The surface this binder covers is made mostly of loops, with aromatic and sulfur-containing side chains, accessible backbone and charges of both signs. It belongs to an ArnR1-like winged helix-turn-helix domain-containing protein from Planctomycetia. All structures and outcomes here are predicted by a model, and none comes from an experiment.

Target sequence, possibly one domain of the protein: MNRLLPKPQRSVLRTFHQYLMEPREMLCFWGAGWDKHHLALEELVEKELLVREKRPGAYSLTKAGFEMMRECERTGA

Starting minibinder, 77 residues: SEELQEKFREAFLKKVSEEIKGKSEEEAEEIAKEVFFEEIDKMKEEYPELKESEEFHIFLNILPRIVARALKKLYAQ

Predicted structure:
């Protein structure tokens, strides 16, 4: 049984899902979107579910992040 | 606007197609990311209103995914 991620982190993964992102594909967060999500983004990097790209505000899924994103969608979390 | 999205797409794809000639898939992926942000910076400098355009930012999160997937097909033979 996986523990559910905190809601802010699940919201970030849902954003990647909405863009149909696969591992290593870059998603950029600008302005208010970055302000809203930046703590959750950095927490997901710390958990190795995302990778911080070279440019500020750009992140990509690791393979583990992609699998977690799909599990969150499956469980309705 | 659609006109600015098309201007960006044309400039971005032209520069990527020219710069990836003779490069490996890994080099082409890195080149595409570098060109992407360079062309964004140029566009936002020339058209400052794009810095706050949600429509343009959504477009910018769709296009590099399309290019990344096209590169994978190109190098897969």
């Amino acid at each position: 049984m996986n523990r559910l991620l905190p809601k802010p982190q699940r919201s970030v993964l849902r954003t990647f899902h909405q863009y149909l992102m696969e591992p290593r594909e870059m998603l950029c967060f600008w302005g208010a979107g970055w302000d809203k999500h930046h703590l959750a983004l950095e927490e997901l990097v710390e958990k190795e579910l995302l990778v911080r790209e070279k440019r500020p505000g750009a992140y990509s899924l690791t393979k583990a992040g992609f699998e977690m994103m799909r599990e969150c969608e499956r469980t309705g979390a | 606007s659609e006109e600015l999205q098309e201007k960006f797409r044309e400039a971005f794809l032209k520069k990527v197609s020219e710069e990836i000639k003779g490069k490996s898939e890994e080099e082409a992926e890195e080149i595409a990311k570098e060109v992407f942000f360079e062309e964004i910076d140029k566009m936002k400098e020339e058209y400052p209103e794009l810095k706050e355009s949600e429509e343009f930012h959504i477009f910018l999160n769709i296009l590099p995914r399309i290019v990344a997937r096209a590169l994978k097909k190109l190098y897969a033979q």

The binder meets the target with helices 2 and 4. Each mutant is built from and compared with the reference, the best design so far. Mutations are always in the binder, and target residues are marked as such.

What does S17A+I40V do to the starting design? Ser17 in helix 1 has no steady target contact, and Ile40 in helix 2 grazes target Trp30.

Prediction: The modelled interface improves, and this mutant becomes the reference. Neither new residue keeps a target contact, so contacts do not explain the gain.

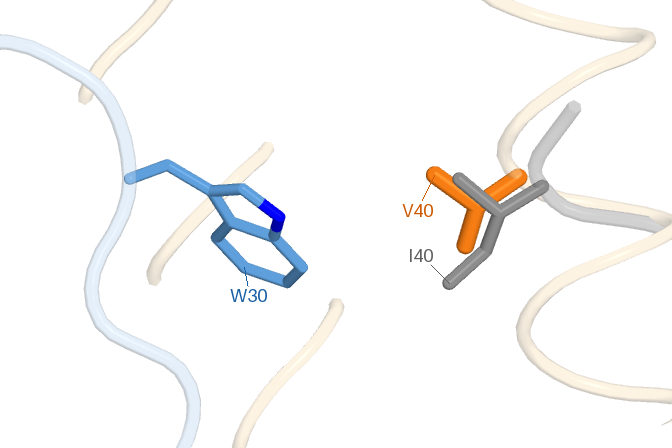
I40V near target Trp30, with the old side chain gray, the new one orange and the target blue. Here and below, any dashes link polar atoms that lie close in one sampled model; only those that persist from model to model count as bonds in the text.

How does F37Q fare? Phe37 in helix 2 rests against target Met26, Cys28 and Arg55.

Prediction: It is expected to be a far weaker binder, and the model finds no reliable placement for it. Flexible, polar glutamine probably cannot replace the ring's flat packing surface.

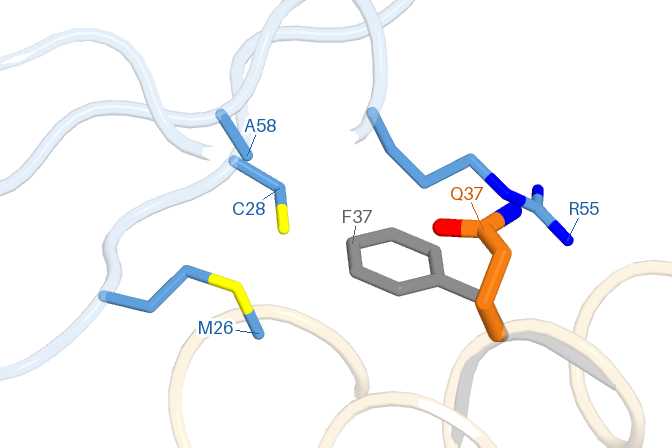
F37Q with target Met26, Cys28, Arg55 and Ala58.

What follows from E30W+N61P+R65L+K72I? Glu30 in helix 2 forms a salt bridge with target Lys54. In helix 4, Asn61 lies against target Tyr19, Leu27 and Cys28 and hydrogen-bonds to that cysteine's backbone. Arg65 bonds to the backbone of target Tyr19, and Lys72 sits near the like-charged target Arg24.

Prediction: The modelled interface deteriorates sharply, leaving no dependable pose. Proline, which disrupts helices and lacks asparagine's amide, is a plausible but unisolated cause.

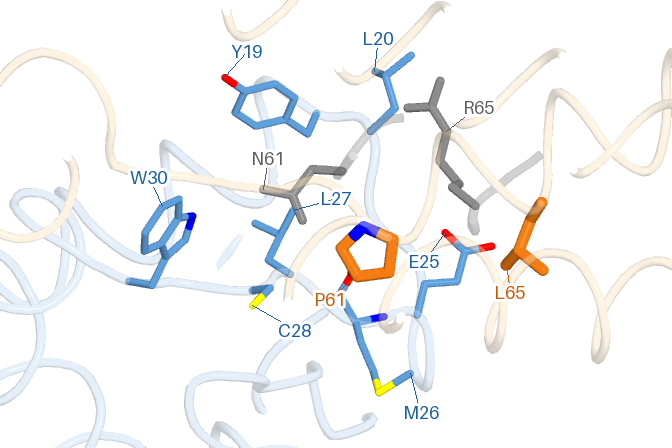
N61P and R65L with target residues including Tyr19, Leu27 and Cys28.

What about N61I alone, which puts a similarly sized hydrocarbon where Asn61 bonds to the backbone of target Cys28?

Prediction: The modelled interaction gets much weaker, and the binder's position becomes uncertain. Isoleucine's side chain cannot hydrogen-bond, which suggests that this site needs more than filling.

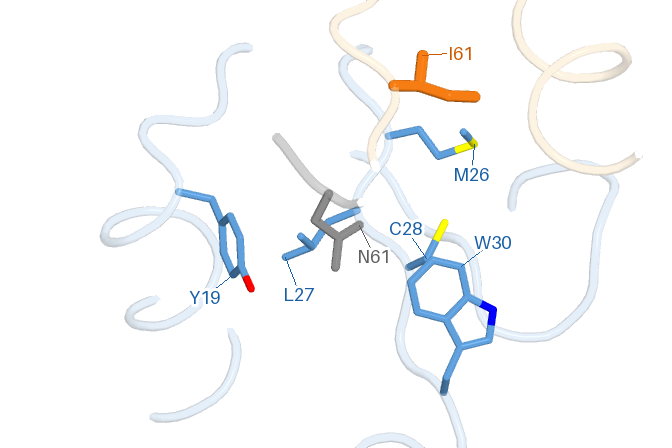
N61I amid target Tyr19, Leu27, Cys28 and Trp30.

How do the large rings of F37W+N61Y+R69W affect things? Phe37 and Asn61 both touch target Cys28, while Arg69 in helix 4 bonds to the backbone of target Leu20 and pairs with target Glu25.

Prediction: They are expected to hurt greatly, and no credible complex emerges. Crowding and lost polar bonds may both contribute.

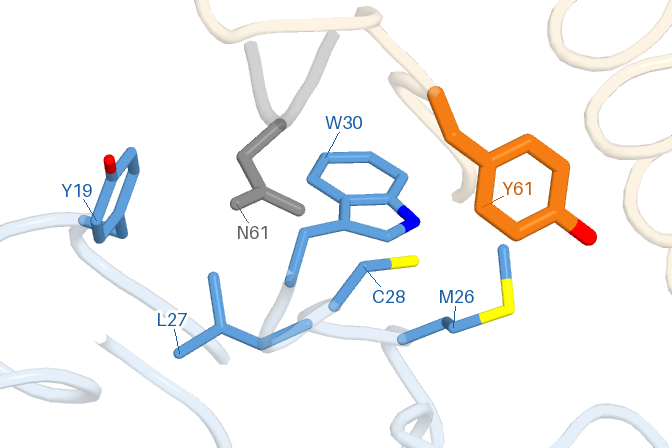
N61Y beside target Tyr19, Leu27, Cys28 and Trp30.

What happens with K44V+H57V+R69K? Lys44 in helix 2 brushes target Trp30, His57 in helix 4 packs against that ring, and Arg69 engages target Leu20 and Glu25.

Prediction: A much weaker binder is expected, with no settled pose. Valines may cover the tryptophan poorly, and lysine lacks arginine's forked hydrogen-bonding tip, but these effects cannot be separated.

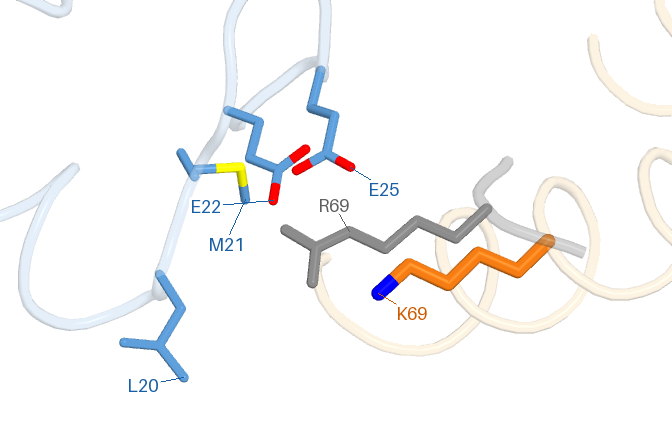
R69K with target Leu20, Met21, Glu22 and Glu25.

Does R65K make a difference? It keeps a positive charge where Arg65 bonds to the backbone of target Tyr19.

Prediction: The modelled interaction gets stronger, and R65K joins the reference. Lys65 bonds to the same backbone. Its slimmer tip may fit more easily, though the contacts reveal no clear cause.

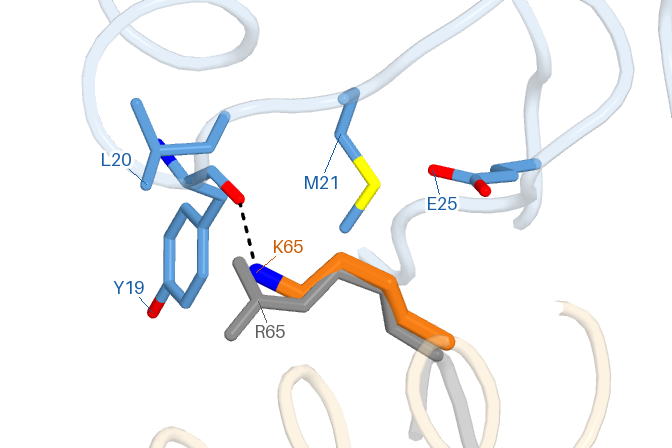
R65K near target Tyr19, Leu20, Met21 and Glu25.

What comes of S53D+I58T? Ser53, in a binder loop, has no lasting target contact, and Ile58 in helix 4 just reaches target Tyr19.

Prediction: The pair is expected to hurt and is dropped. Thr58 packs against target Tyr19 and Asp53 finds no steady partner, so the contacts leave the loss unexplained.

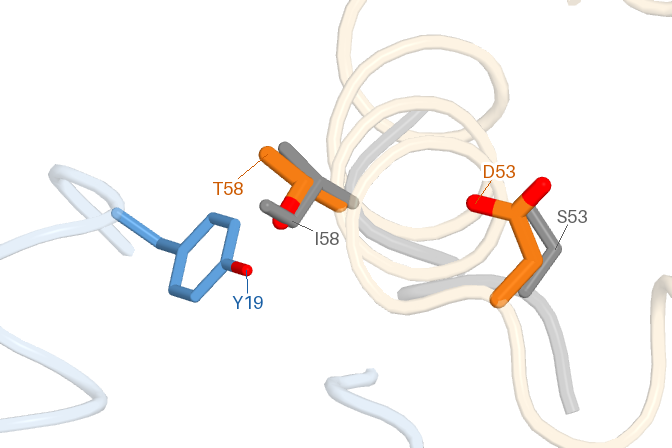
I58T and S53D, shown with target Tyr19.

How does the charge shift of E29Q+K33E play out in helix 2? Glu29 pairs with target Arg24, while Lys33 lies on target Met26 and pairs with target Glu53.

Prediction: The modelled interface deteriorates severely, and the binder cannot be placed reliably. Neither salt bridge can form, and Glu33 probably repels target Glu53.

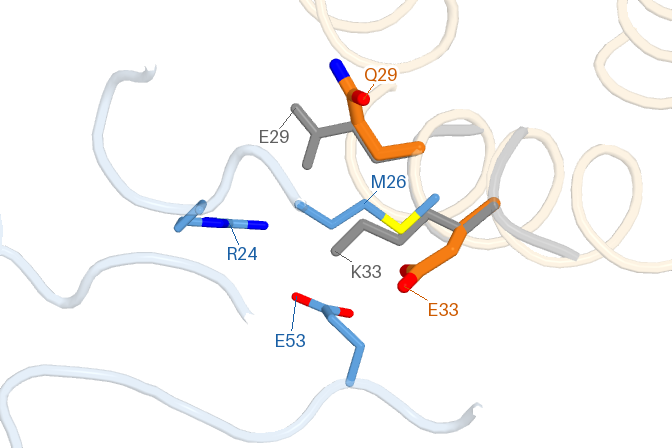
K33E and E29Q with target Arg24, Met26 and Glu53.

Where does F37H+I58T+L60A+R69H lead? Phe37 covers target Met26, Cys28 and Arg55. In helix 4, Ile58 skims target Tyr19, Leu60 leans on target Trp30, and Arg69 holds target Leu20 and Glu25.

Prediction: The modelled interaction gets far weaker, with no convincing arrangement. Shorter side chains at 60 and 69 may fall short of their partners, but no single mutation can be blamed.

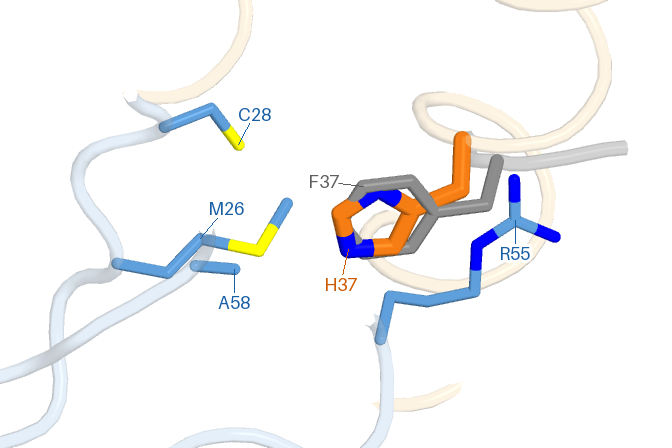
F37H beside target Met26, Cys28, Arg55 and Ala58.

What does E29W do, putting an aromatic ring where Glu29 forms a salt bridge with target Arg24?

Prediction: It is expected to help and enters the reference. Trp29 only grazes target Arg24. Elsewhere, binder Pro64 settles on target Met26, and binder Glu30 loses its bridge to target Lys54. The gain may reflect a small shift of the binder.

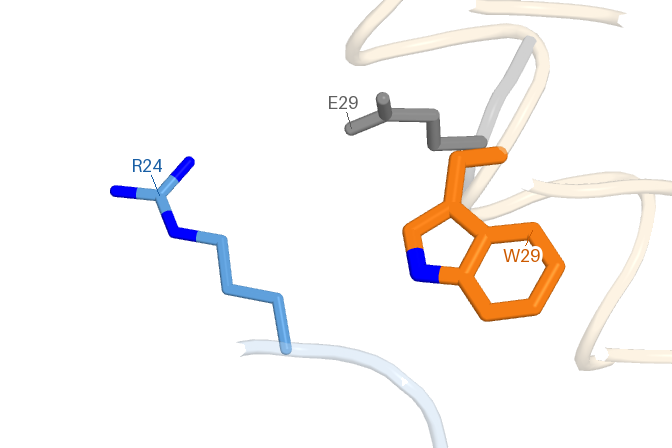
E29W next to target Arg24.

How does K33R+F37I+L60H+K72R compare? Lys33 and Phe37 share target Met26, with Lys33 also bridging to target Glu53. Leu60 meets target Trp30, and Lys72 brushes target Glu22.

Prediction: This mutant is expected to be a much weaker binder, and its pose is unresolved. The arginines preserve charge, so altered packing at 37 or 60 seems the likelier cause.

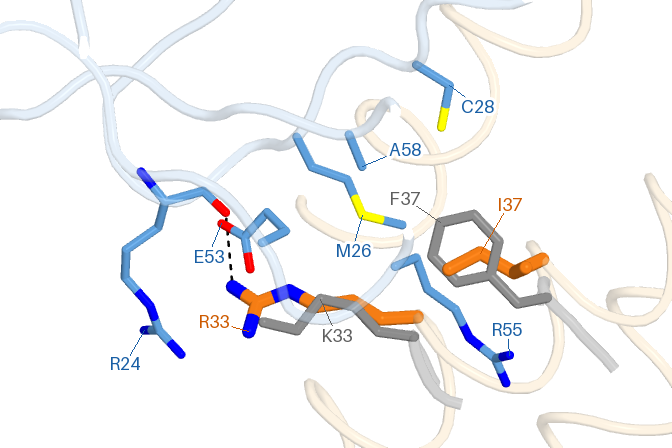
F37I and K33R with target residues including Met26, Glu53 and Arg55.

What is the effect of N61L? Leucine resembles Asn61 in shape, at the site touching target Tyr19, Leu27 and Cys28.

Prediction: The modelled interface deteriorates greatly. Leu61 still touches target Tyr19 and Leu27 but loses both packing and hydrogen bonding to target Cys28, and nearby contacts rearrange. Together with N61I, this points to the amide's backbone bond as the important feature.

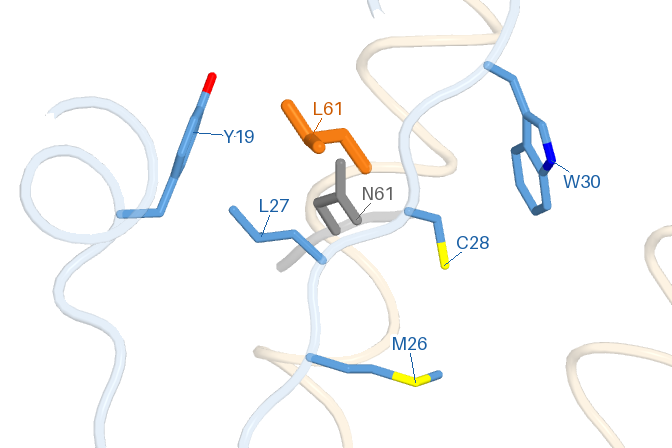
N61L among target Tyr19, Leu27, Cys28 and Trp30.

What does E54D+I58T+P64M+A68S bring to helix 4? Glu54 has no steady target contact, Pro64 rests on target Met26, and Ile58 and Ala68 skim target Tyr19 and Glu25, respectively.

Prediction: A stronger binder is expected, and all four mutations pass into the reference. The new residues touch the target lightly at most, but binder Phe36 gains packing on target Trp30, Lys65 on target Met21, and Lys72 bridges to target Glu22. Replacing proline may steady the helix, though that change is not tested alone.

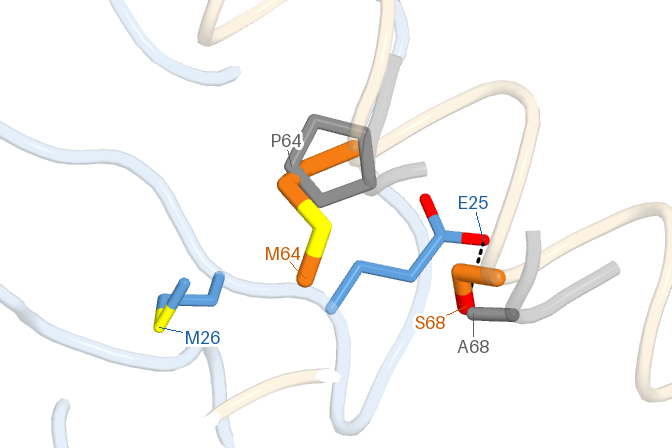
P64M and A68S near target Glu25 and Met26.

What results from K33H+T58S+N61L+I62E? Lys33 pairs with target Glu53 and Asn61 bonds to target Cys28, while Thr58 brushes target Tyr19 and Ile62 packs against it.

Prediction: The combination is expected to hurt badly, and no trustworthy pose remains. N61L, already costly alone, may suffice, and a charge replacing nonpolar Ile62 could add to the loss.

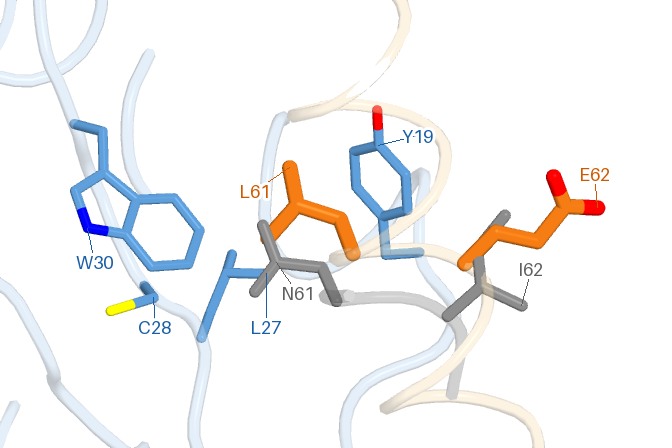
N61L and I62E with target Tyr19, Leu27, Cys28 and Trp30.

How does the target receive E26R+F37R in helix 2? Glu26 pairs with target Arg24, and Phe37 now touches target Met26, Cys28, Arg55 and Ala58.

Prediction: The modelled interaction gets much weaker. Arg26 has no steady partner, although binder Glu25 takes over the bridge to target Arg24. Arg37 retains only target Arg55, a like charge. Lost nonpolar packing and repulsion probably outweigh the contacts gained elsewhere.

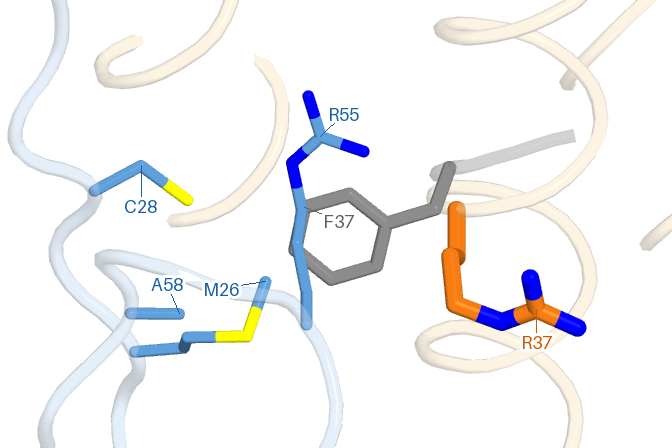
F37R with target Met26, Cys28, Arg55 and Ala58.

What about W29E+K65D? Trp29 lightly touches target Arg24 and Met26, while Lys65 bonds to the backbone of target Tyr19 and lies along target Met21.

Prediction: The modelled interface deteriorates steeply, with no clear docking position. Earlier references tolerate Glu29, so suspicion falls on aspartate, which is short and cannot donate lysine's hydrogen bond.

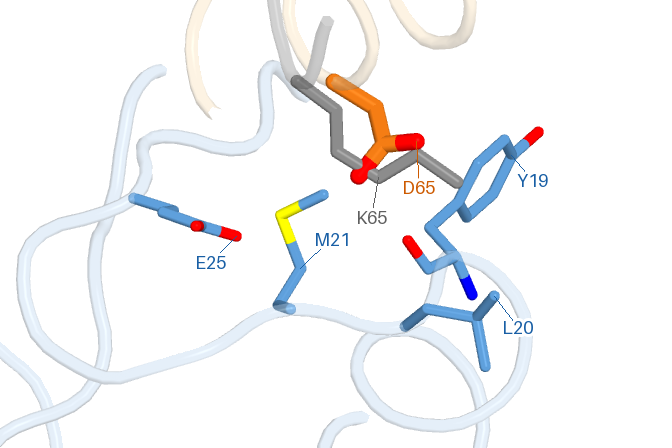
K65D near target Tyr19, Leu20, Met21 and Glu25.

What does K44R do at the spot where Lys44 just reaches target Trp30?

Prediction: The modelled interaction is essentially unchanged, and the reference stays. Arg44 packs against the ring, showing that an added contact need not bring a gain.

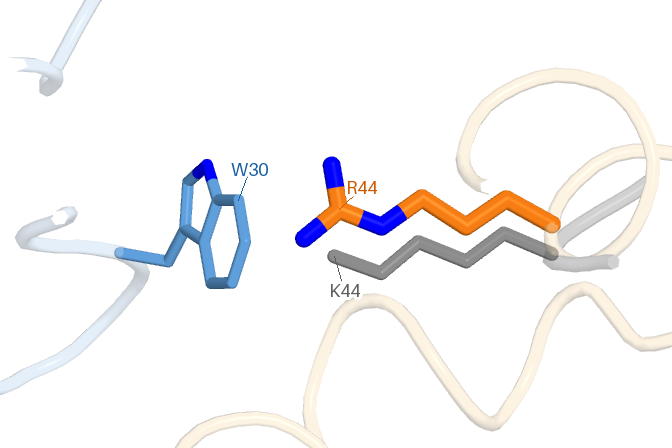
K44R beside target Trp30.

How does W29E+F37H+K44F turn out? Trp29 skims target Arg24 and Met26, Phe37 covers target Met26, Cys28, Arg55 and Ala58, and Lys44 grazes target Trp30.

Prediction: The modelled interface improves, making this mutant the reference. Glu29 has no steady contact, His37 retains target Met26 and Arg55, and both Phe44 and Val40 pack against target Trp30. Binder Glu30 and Glu34 gain bridges to target Lys54 and Arg55, respectively, while bridges to target Glu22 vanish. Fuller burial of the tryptophan may drive the gain, but no mutation is isolated.

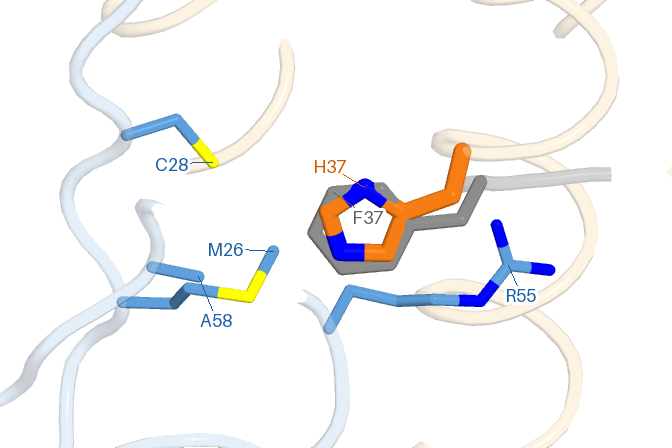
F37H facing target Met26, Cys28, Arg55 and Ala58.

That mutant is the best overall and is expected to be a far stronger binder than the start, with a confidently modelled interface. It carries S17A+F37H+I40V+K44F+E54D+I58T+P64M+R65K+A68S.

Final sequence: SEELQEKFREAFLKKVAEEIKGKSEEEAEEIAKEVFHEEVDKMFEEYPELKESDEFHTFLNILMKIVSRALKKLYAQ

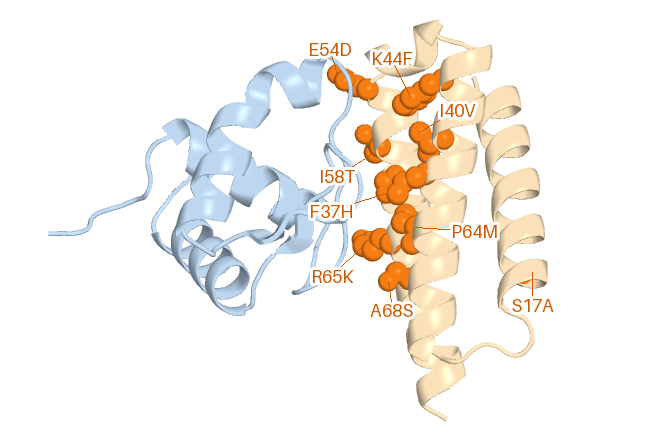
The final complex, with the target pale blue, the binder pale orange and side chains that differ from the start as orange spheres.

The predictions favor a binder whose helix 4 hydrogen-bonds to the target's backbone: Asn61 to target Cys28, Lys65 to target Tyr19, and Arg69 to target Leu20. Asparagine at 61 has the clearest support, and lysine outranks arginine at 65. Every mutant that replaces Arg69 fares poorly, though always alongside other mutations.

Around these bonds, the models favor nonpolar and aromatic cover. Binder Phe36, Val40, Phe44, His57 and Leu60 surround target Trp30, and Ile62 meets target Tyr19. Position 37 suits a flat ring against target Met26 and Arg55, either phenylalanine or, in the final combination, histidine. Charges are complementary, with binder Glu30, Glu34 and Asp41 facing target Lys54 and Arg55, Lys33 facing target Glu53, and Arg69 and Lys72 facing target Glu25.

The predictions argue against hydrophobic replacements at 61 and glutamine at 37. Less directly, because the evidence comes from combined mutations, they also disfavor arginine at 37 and acidic side chains at 33 or 65.